Engineer: The surface our minibinder covers is an arginine-rich patch of helices and strands on a bacterial transcriptional activator domain-containing protein from Kocuria.

The target sequence: MDGEHSIRLRLLGNVEVELDGTVLALGHRQQRLLAALAVLGPKPRRFLGELLWPDRTAERAMGSLRTTVFNLARQVPGAVGTRGNNIALAEPVTVDLHELRESLHRAASATAPVAEDPWFLSPDGAQLLPGWYDAWVMAEQDRLRTLYVNAVEHLARLSLEHGDFYRAHVLADNVRAMDPLRESAVRVSIEADLGLGNNAPALQTFRSFCSTMADELGAPPSPQITQLMGHIRSA

The 84-residue starting binder: SRSFTDAEKEDVVAAANLVFGFSEENARRVLALTSEFLAAGGDDDELLAEKVEALLGLLDDDDRDDDETREDATGFIDYFARRR

Backbone model:
């Protein structure tokens, strides 16, 4: 029979489980358990029962967990195991969320541009469990968004400083898609456009940001961004 | 086959721990119960029910009183005895 398996769990986007390259159709309960273990790490059975079945008594939640674990063990052999008193994802399981977290941590500490990581070029691919409204999911979505914004803006700034204006613009736009009020990212977009000779797009970005600031906060942008636009008019 | 390989035995022990939360000692008792069912052919429903009751006897009293737990125990023993 089968001793080793290649198991891949995708949580960025719709939940997807691959066993040896084949996408499996898993029930909602199995998907939730895998997602919880991937997001939160190893947890005791009672914790998982209360987390995943909050509307049931402890005894019924524990029964539901047992059935879910047993079905998962049959459907995806080797995906979960025990670690002391905890249930955990087994070591062979790879998770796109974990890979993204690692990439973002490396990016936040980078001292030179890291231009080849596809995660940073498409923010749509970094959406954790869209449509899930569990409090523990939303908390992780918020943490991931903050990590993404900080790491990717850092890379955008590095790209700008190294003269890679196209990359700086792409990265800054991805930050702005997640946080439209983040002036520091808007400044990178404008500086990148000016570096490319694209004065009209830079001016359009400035005007759009001013409108957003007025609408959302009732405030003008800082002098730092206004000073960037002064160079265009003095030409 | 009418017996588990060494690898299959460890799979049964690990699964008993994972699914039911049994200690290693009780998980090995579940292996013994399942092995006895397999050795007898793995297809006698009365024997299966007997092994299920023995498995349930290893649980704390609070866990025993649950139709879902009985179904899980039955499915567990049957799954491993018929798995190749």
């Amino acid at each position: 029979m089968d001793g080793e398996h290649s198991i891949r769990l995708r949580l960025l986007g719709n939940v997807e489980v691959e066993l040896d390259g084949t996408v499996l159709a898993l029930g909602h309960r199995q998907q939730r358990l895998l997602a919880a273990l991937a997001v939160l790490g190893p947890k005791p059975r009672r914790f998982l029962g209360e987390l995943l079945w909050p509307d049931r008594t402890a005894e019924r939640a524990m029964g539901s967990l047992r059935t879910t674990v047993f079905n998962l063990a049959r459907q995806v052999p080797g995906a979960v195991g025990t670690r002391g008193n905890n249930i955990a994802l087994a070591e062979p399981v790879t998770v796109d969320l974990h890979e993204l977290r690692e990439s973002l941590h490396r990016a936040a500490s980078a001292t030179a541009p890291v231009a080849e990581d596809p995660w940073f070029l498409s923010p749509d691919g970094a959406q954790l469990l869209p449509g899930w409204y569990d409090a523990w999911v939303m908390a992780e979505q918020d943490r991931l968004r903050t990590l993404y914004v900080n790491a990717v803006e850092h890379l955008a700034r590095l790209s700008l400083e190294h003269g890679d204006f196209y990359r700086a613009h792409v990265l800054a736009d991805n930050v702005r898609a997640m946080d439209p009020l983040r002036e520091s990212a808007v400044r990178v977009s404008i500086e990148a456009d000016l570096g490319l000779g694209n004065n009209a797009p830079a001016l359009q970005t400035f005007r759009s940001f001013c409108s957003t600031m007025a609408d959302e906060l009732g405030a003008p942008p800082s002098p730092q961004i206004t000073q960037l636009m002064g160079h265009i008019r003095s030409a | 086959s009418r017996s588990f390989t060494d690898a299959e035995k460890e799979d049964v022990v690990a699964a008993a721990n994972l699914v039911f939360g049994f200690s290693e000692e009780n998980a090995r008792r579940v292996l013994a119960l399942t092995s006895e069912f397999l050795a007898a052919g793995g297809d006698d429903d009365e024997l299966l029910a007997e092994k299920v009751e023995a498995l349930l006897g290893l649980l704390d009293d609070d866990d025993r009183d649950d139709d879902e737990t009985r179904e899980d125990a039955t499915g567990f023993i049957d799954y491993f005895a018929r798995r190749r």

Analyst: All structures and outcomes here are computed, not measured. Each round makes swaps in the template, the best binder so far.

Engineer: What does N17→Q + D63→S do? N17 hydrogen-bonds to target R45 and T82, while loop residue D63 grazes target R66.

Analyst: The pair is expected to enhance affinity and joins the template. Q17 only brushes its partners, but S63 hydrogen-bonds to R66, and binder D61 forms a salt bridge there. Better loop contact may explain it, though neither swap is isolated.

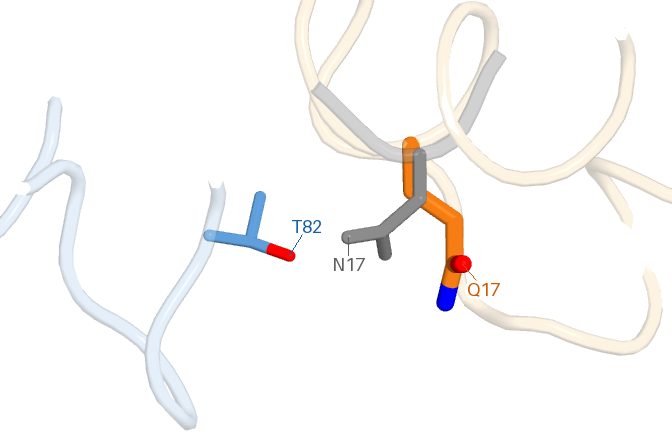
N17→Q near target T82, with the old side chain gray, the new one orange and target residues blue. Throughout, dashed lines are the polar contacts of just the one model drawn; the discussion ignores those that don't recur across predictions.

Engineer: And V19→A? This helix 1 valine rests on target F70, its backbone bonded to target R45.

Analyst: Expect sharply reduced affinity. No reliable binding pose emerges, perhaps because alanine is too short to cover the aromatic ring.

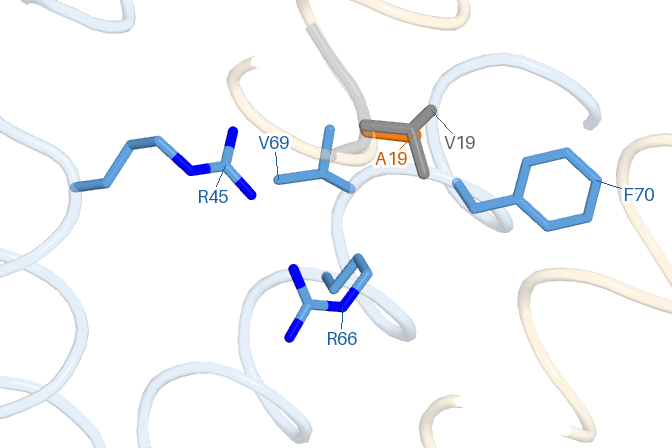
V19→A with target R45, R66, V69 and F70.

Engineer: What about V19→W + D72→W? V19 meets target F70, and D72, in helix 4, hydrogen-bonds to target T67.

Analyst: They are expected to reduce affinity greatly, and the binder's placement becomes uncertain. Either tryptophan could crowd the interface.

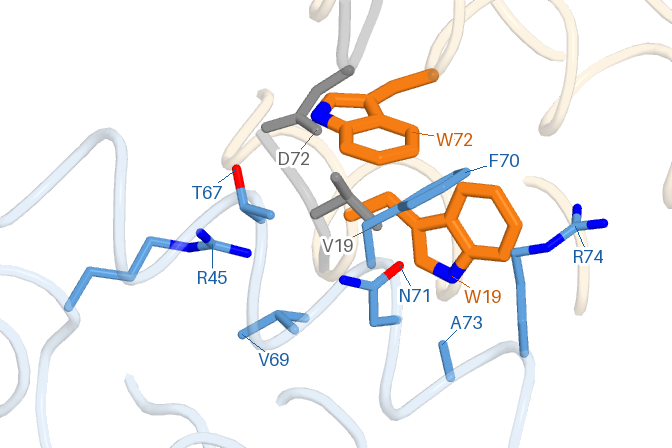
V19→W + D72→W near target R45, T67, F70 and R74.

Engineer: L18→S + V19→M? Beside the valine's F70 contact, L18 nestles among target V69, V80, G81, T82 and I87.

Analyst: Predicted affinity falls steeply, with no convincing complex. Serine probably leaves that largely hydrophobic pocket empty, although methionine may contribute.

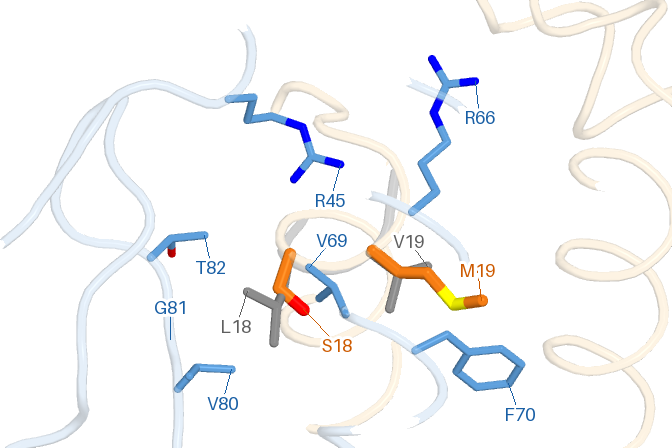
L18→S + V19→M laid onto the template's pose, near target V69, F70 and V80.

Engineer: How does D62→G fare? That loop aspartate lies near target E59.

Analyst: It is expected to enhance affinity, so the template takes it. Glycine hardly reaches E59, and the likely benefit is relief from repulsion between negative charges.

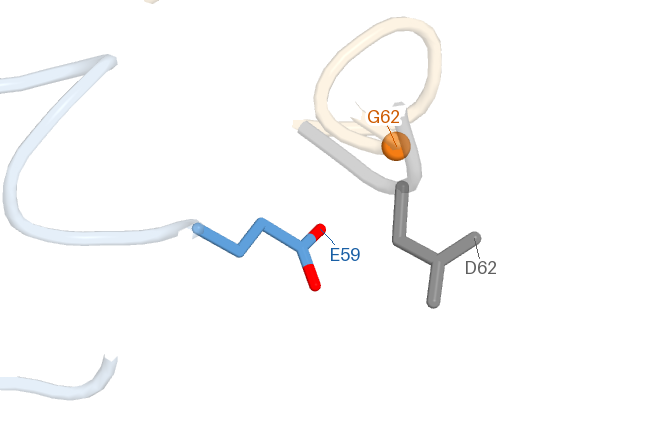
D62→G beside target E59.

Engineer: E50→K + G75→P? E50, in helix 3, has no lasting target contact, and G75 skims target F70.

Analyst: A large reduction in affinity is expected. The binder finds no dependable pose. Proline plausibly disrupts helix 4, but the charge reversal cannot be excluded.

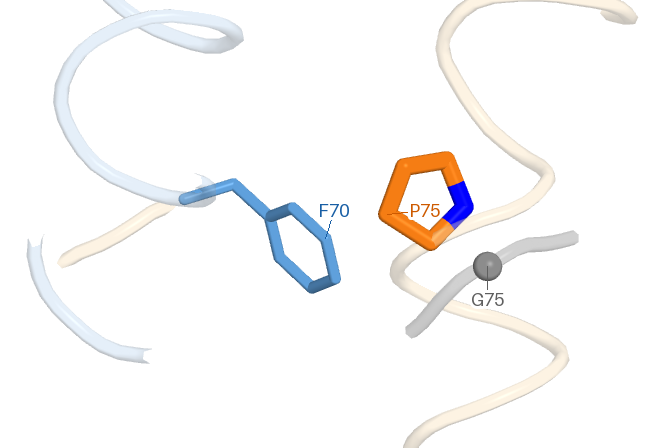
G75→P beside target F70.

Engineer: Take T69→I + Y79→H, both in helix 4. T69 hydrogen-bonds to target R66, and Y79 leans on target R74.

Analyst: Together they are expected to reduce affinity heavily. I69 touches R66 without the hydrogen bond, binder D61 and S63 lose their bonds to it, and H79 has no steady partner. Losses at either site could be responsible.

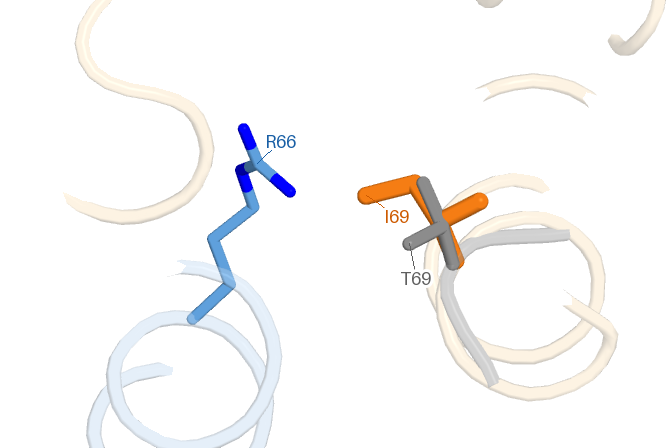
T69→I beside target R66.

Engineer: What of D72→Y, replacing the aspartate bonded to target T67?

Analyst: Affinity is predicted to drop a long way. Tyrosine lies against target R66 and T67 without that bond. Binder E68 gains a salt bridge to target R29, so contacts alone explain little; the ring may be too bulky.

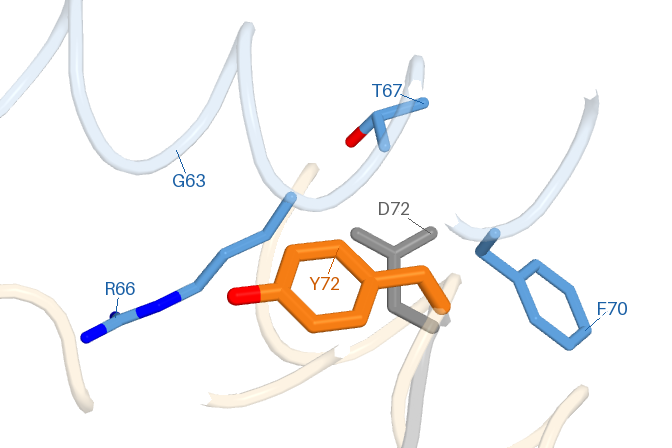
D72→Y with target G63, R66, T67 and F70.

Engineer: And F76→R, where phenylalanine presses against target F70?

Analyst: That is expected to reduce affinity severely, leaving no trustworthy pose. It probably trades a useful aromatic contact for positive charge near the target's arginines.

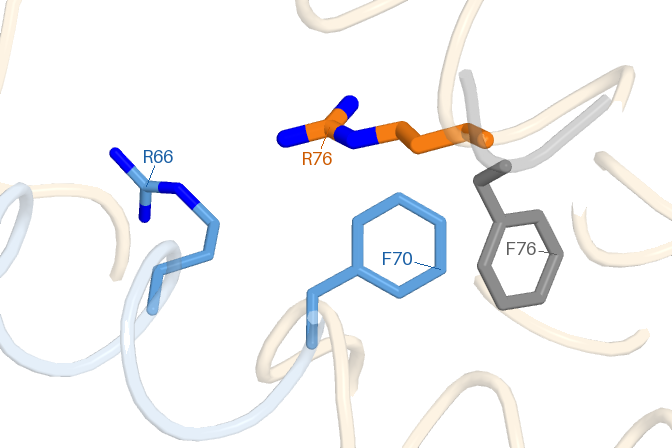
F76→R laid onto the template's pose, with target R66 and F70.

Engineer: L18→W + G62→R? L18 fills the pocket by target V69 and I87, while G62 grazes target E59.

Analyst: Expected affinity is far lower, and no clear binding arrangement appears. Tryptophan may overfill the pocket, though arginine could also disturb the loop.

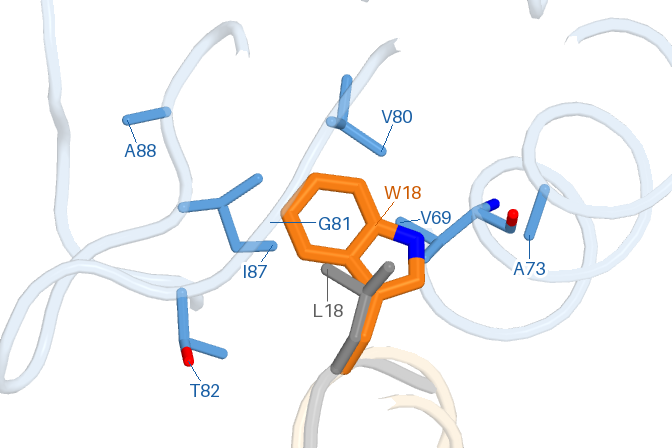
L18→W laid onto the template's pose, near target V69, V80, T82 and I87.

Engineer: What happens with S63→Q + D72→A? The old side chains hydrogen-bond to target R66 and T67, respectively.

Analyst: This is expected to enhance affinity greatly and becomes the template. Q63 keeps the R66 bond, and A72 sits against R66 and T67. Binder V19 and L59 also settle onto R66, and binder E68 pairs with target R29, though D61 loses its salt bridge. Alanine may allow a closer fit, but this round cannot separate the swaps.

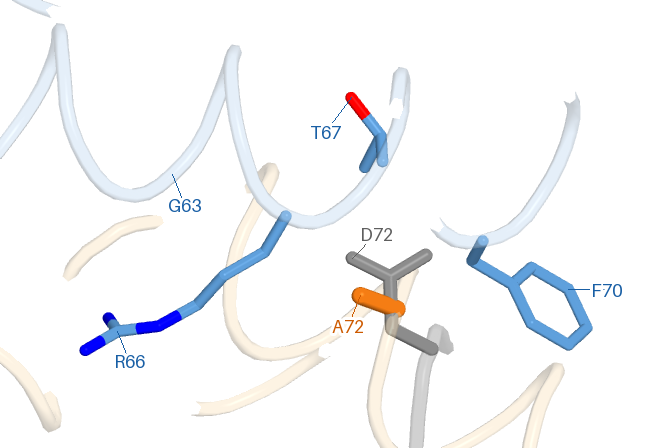
D72→A with target G63, R66, T67 and F70.

Engineer: Then A72→E, at that same contact with target R66 and T67?

Analyst: Expect a major reduction in affinity. Glutamate gains a salt bridge to R66 and a hydrogen bond to T67, yet binder V19, L59 and Q63 lose their R66 contacts. As with tyrosine, size seems to outweigh the new interactions.

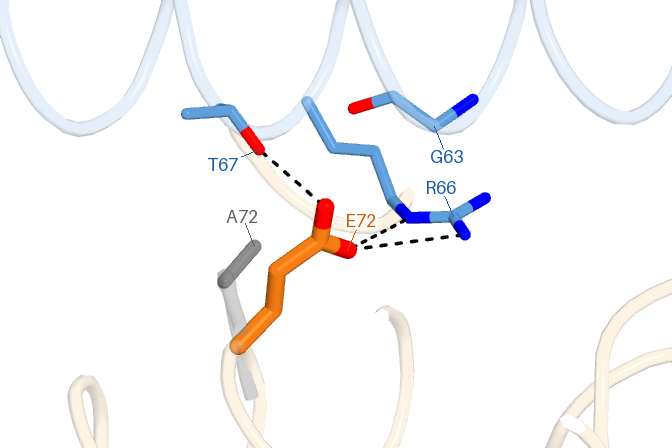
A72→E with target G63, R66 and T67.

Engineer: E71→S + Y79→W? E71 touches target T67, and Y79 lies across target F70 and R74.

Analyst: Predicted affinity hardly moves, so the template stands. Serine scarcely reaches T67, tryptophan keeps tyrosine's partners, and binder D11 meets target M1. Either large ring apparently serves at 79.

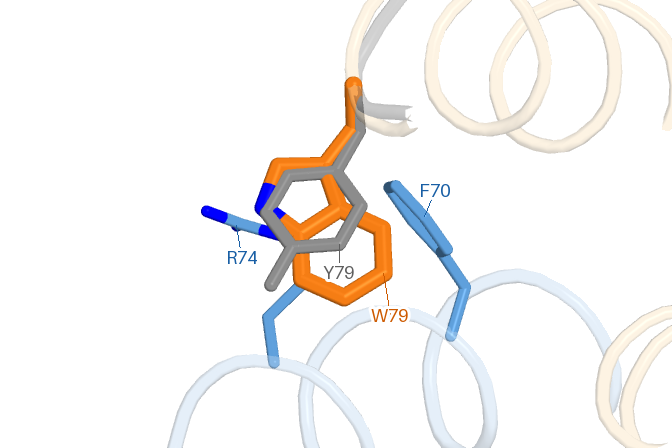
Y79→W with target F70 and R74.

Engineer: How about Q63→D + E68→D? Q63 bonds to target R66. E68 forms salt bridges with target R29 and R56, and hydrogen bonds with target S64 and T67.

Analyst: Affinity is expected to stay about level, and neither swap is kept. The shorter D68 retains only target R56 and G63, while binder D63 forms a salt bridge with R66. The effects may cancel, or both be small.

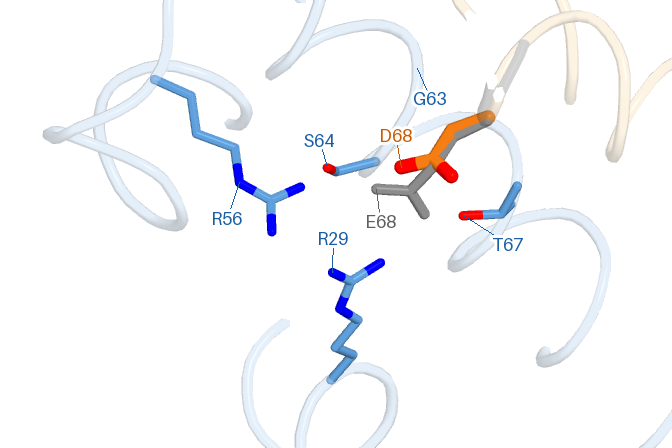
E68→D with target R29, R56, G63, S64 and T67.

Engineer: And Q63→S, changing the residue bonded to target R66 by itself?

Analyst: No real change in affinity is expected, so Q63 stays. Serine also bonds to R66 and touches target E59, and binder D61 regains its salt bridge. This points to D72→A as the source of the earlier large gain.

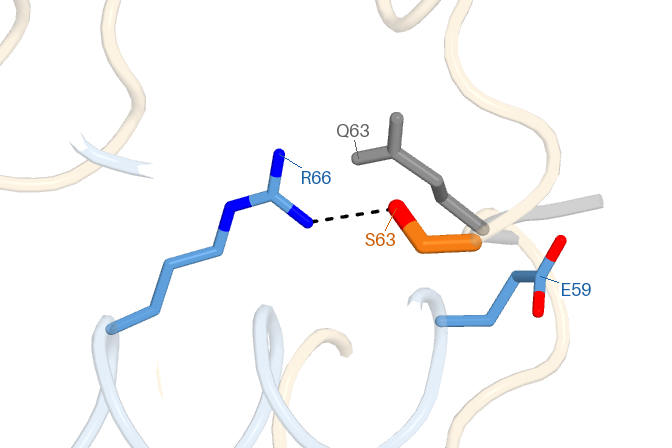
Q63→S with target E59 and R66.

Engineer: T69→Y? The threonine both touches and hydrogen-bonds to target R66.

Analyst: It is expected to reduce affinity substantially. Tyrosine reaches instead to target M62, G63 and the backbone of E59. Binder V19 and F20 lose R66, and L18 loses target I87, suggesting that the ring unsettles helix 1's fit.

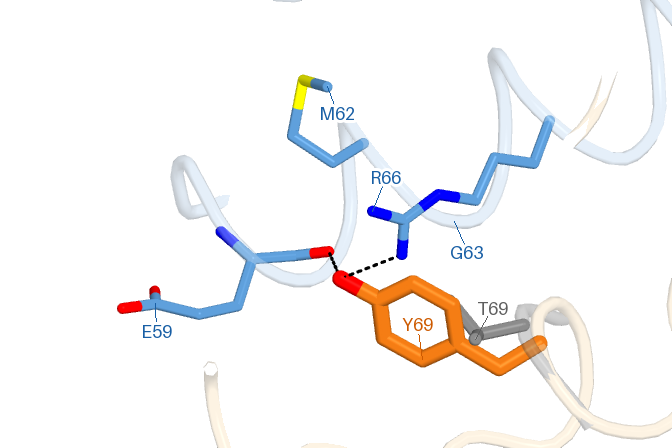
T69→Y with target E59, M62, G63 and R66.

Engineer: What about F20→M, where the ring rests on target R66?

Analyst: Expected affinity is essentially unchanged, and the template keeps F20. Methionine still covers R66 and adds a backbone hydrogen bond, perhaps offsetting binder V19's lost contact with R66 and binder F76's with target F70.

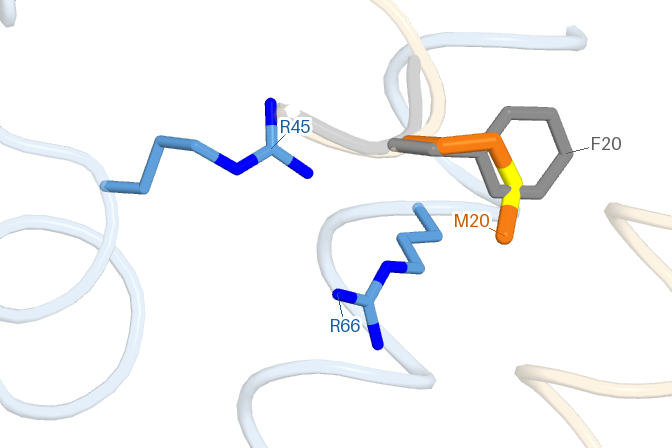
F20→M with target R45 and R66.

Engineer: Which design ranks highest overall?

Analyst: The one carrying N17→Q + D62→G + D63→Q + D72→A. It is expected to enhance affinity greatly over the start, and its modelled interface is confident.

Its sequence: SRSFTDAEKEDVVAAAQLVFGFSEENARRVLALTSEFLAAGGDDDELLAEKVEALLGLLDDGQRDDDETREAATGFIDYFARRR

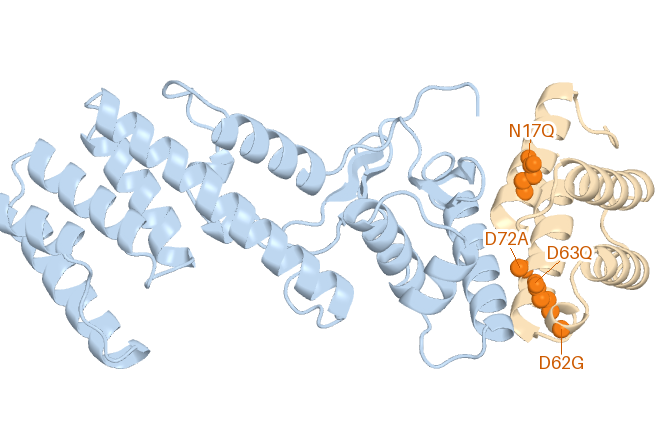
The whole final complex, with the target pale blue, the binder pale orange and side chains that differ from the start as orange spheres.

Engineer: So what does this target want from a binder?

Analyst: The predictions favor hydrophobic side chains of fitting size: binder L18 in the pocket by target V69, V80 and I87, and binder V19, F76 and a large aromatic at 79 around target F70. Against target R66, they favor a small alanine at binder position 72, a compact hydrogen-bonding threonine at 69, phenylalanine or methionine at 20, and a polar residue at 63. An acid at 68 complements target R56, while glycine at 62 fares better than aspartate near target E59.

They disfavor bulk at binder positions 69 and 72, alanine at 19 and arginine at 76. Paired swaps also cast suspicion on serine or tryptophan at 18 and proline in helix 4. An added salt bridge appears to be a poor trade when it costs the close packing around target R66.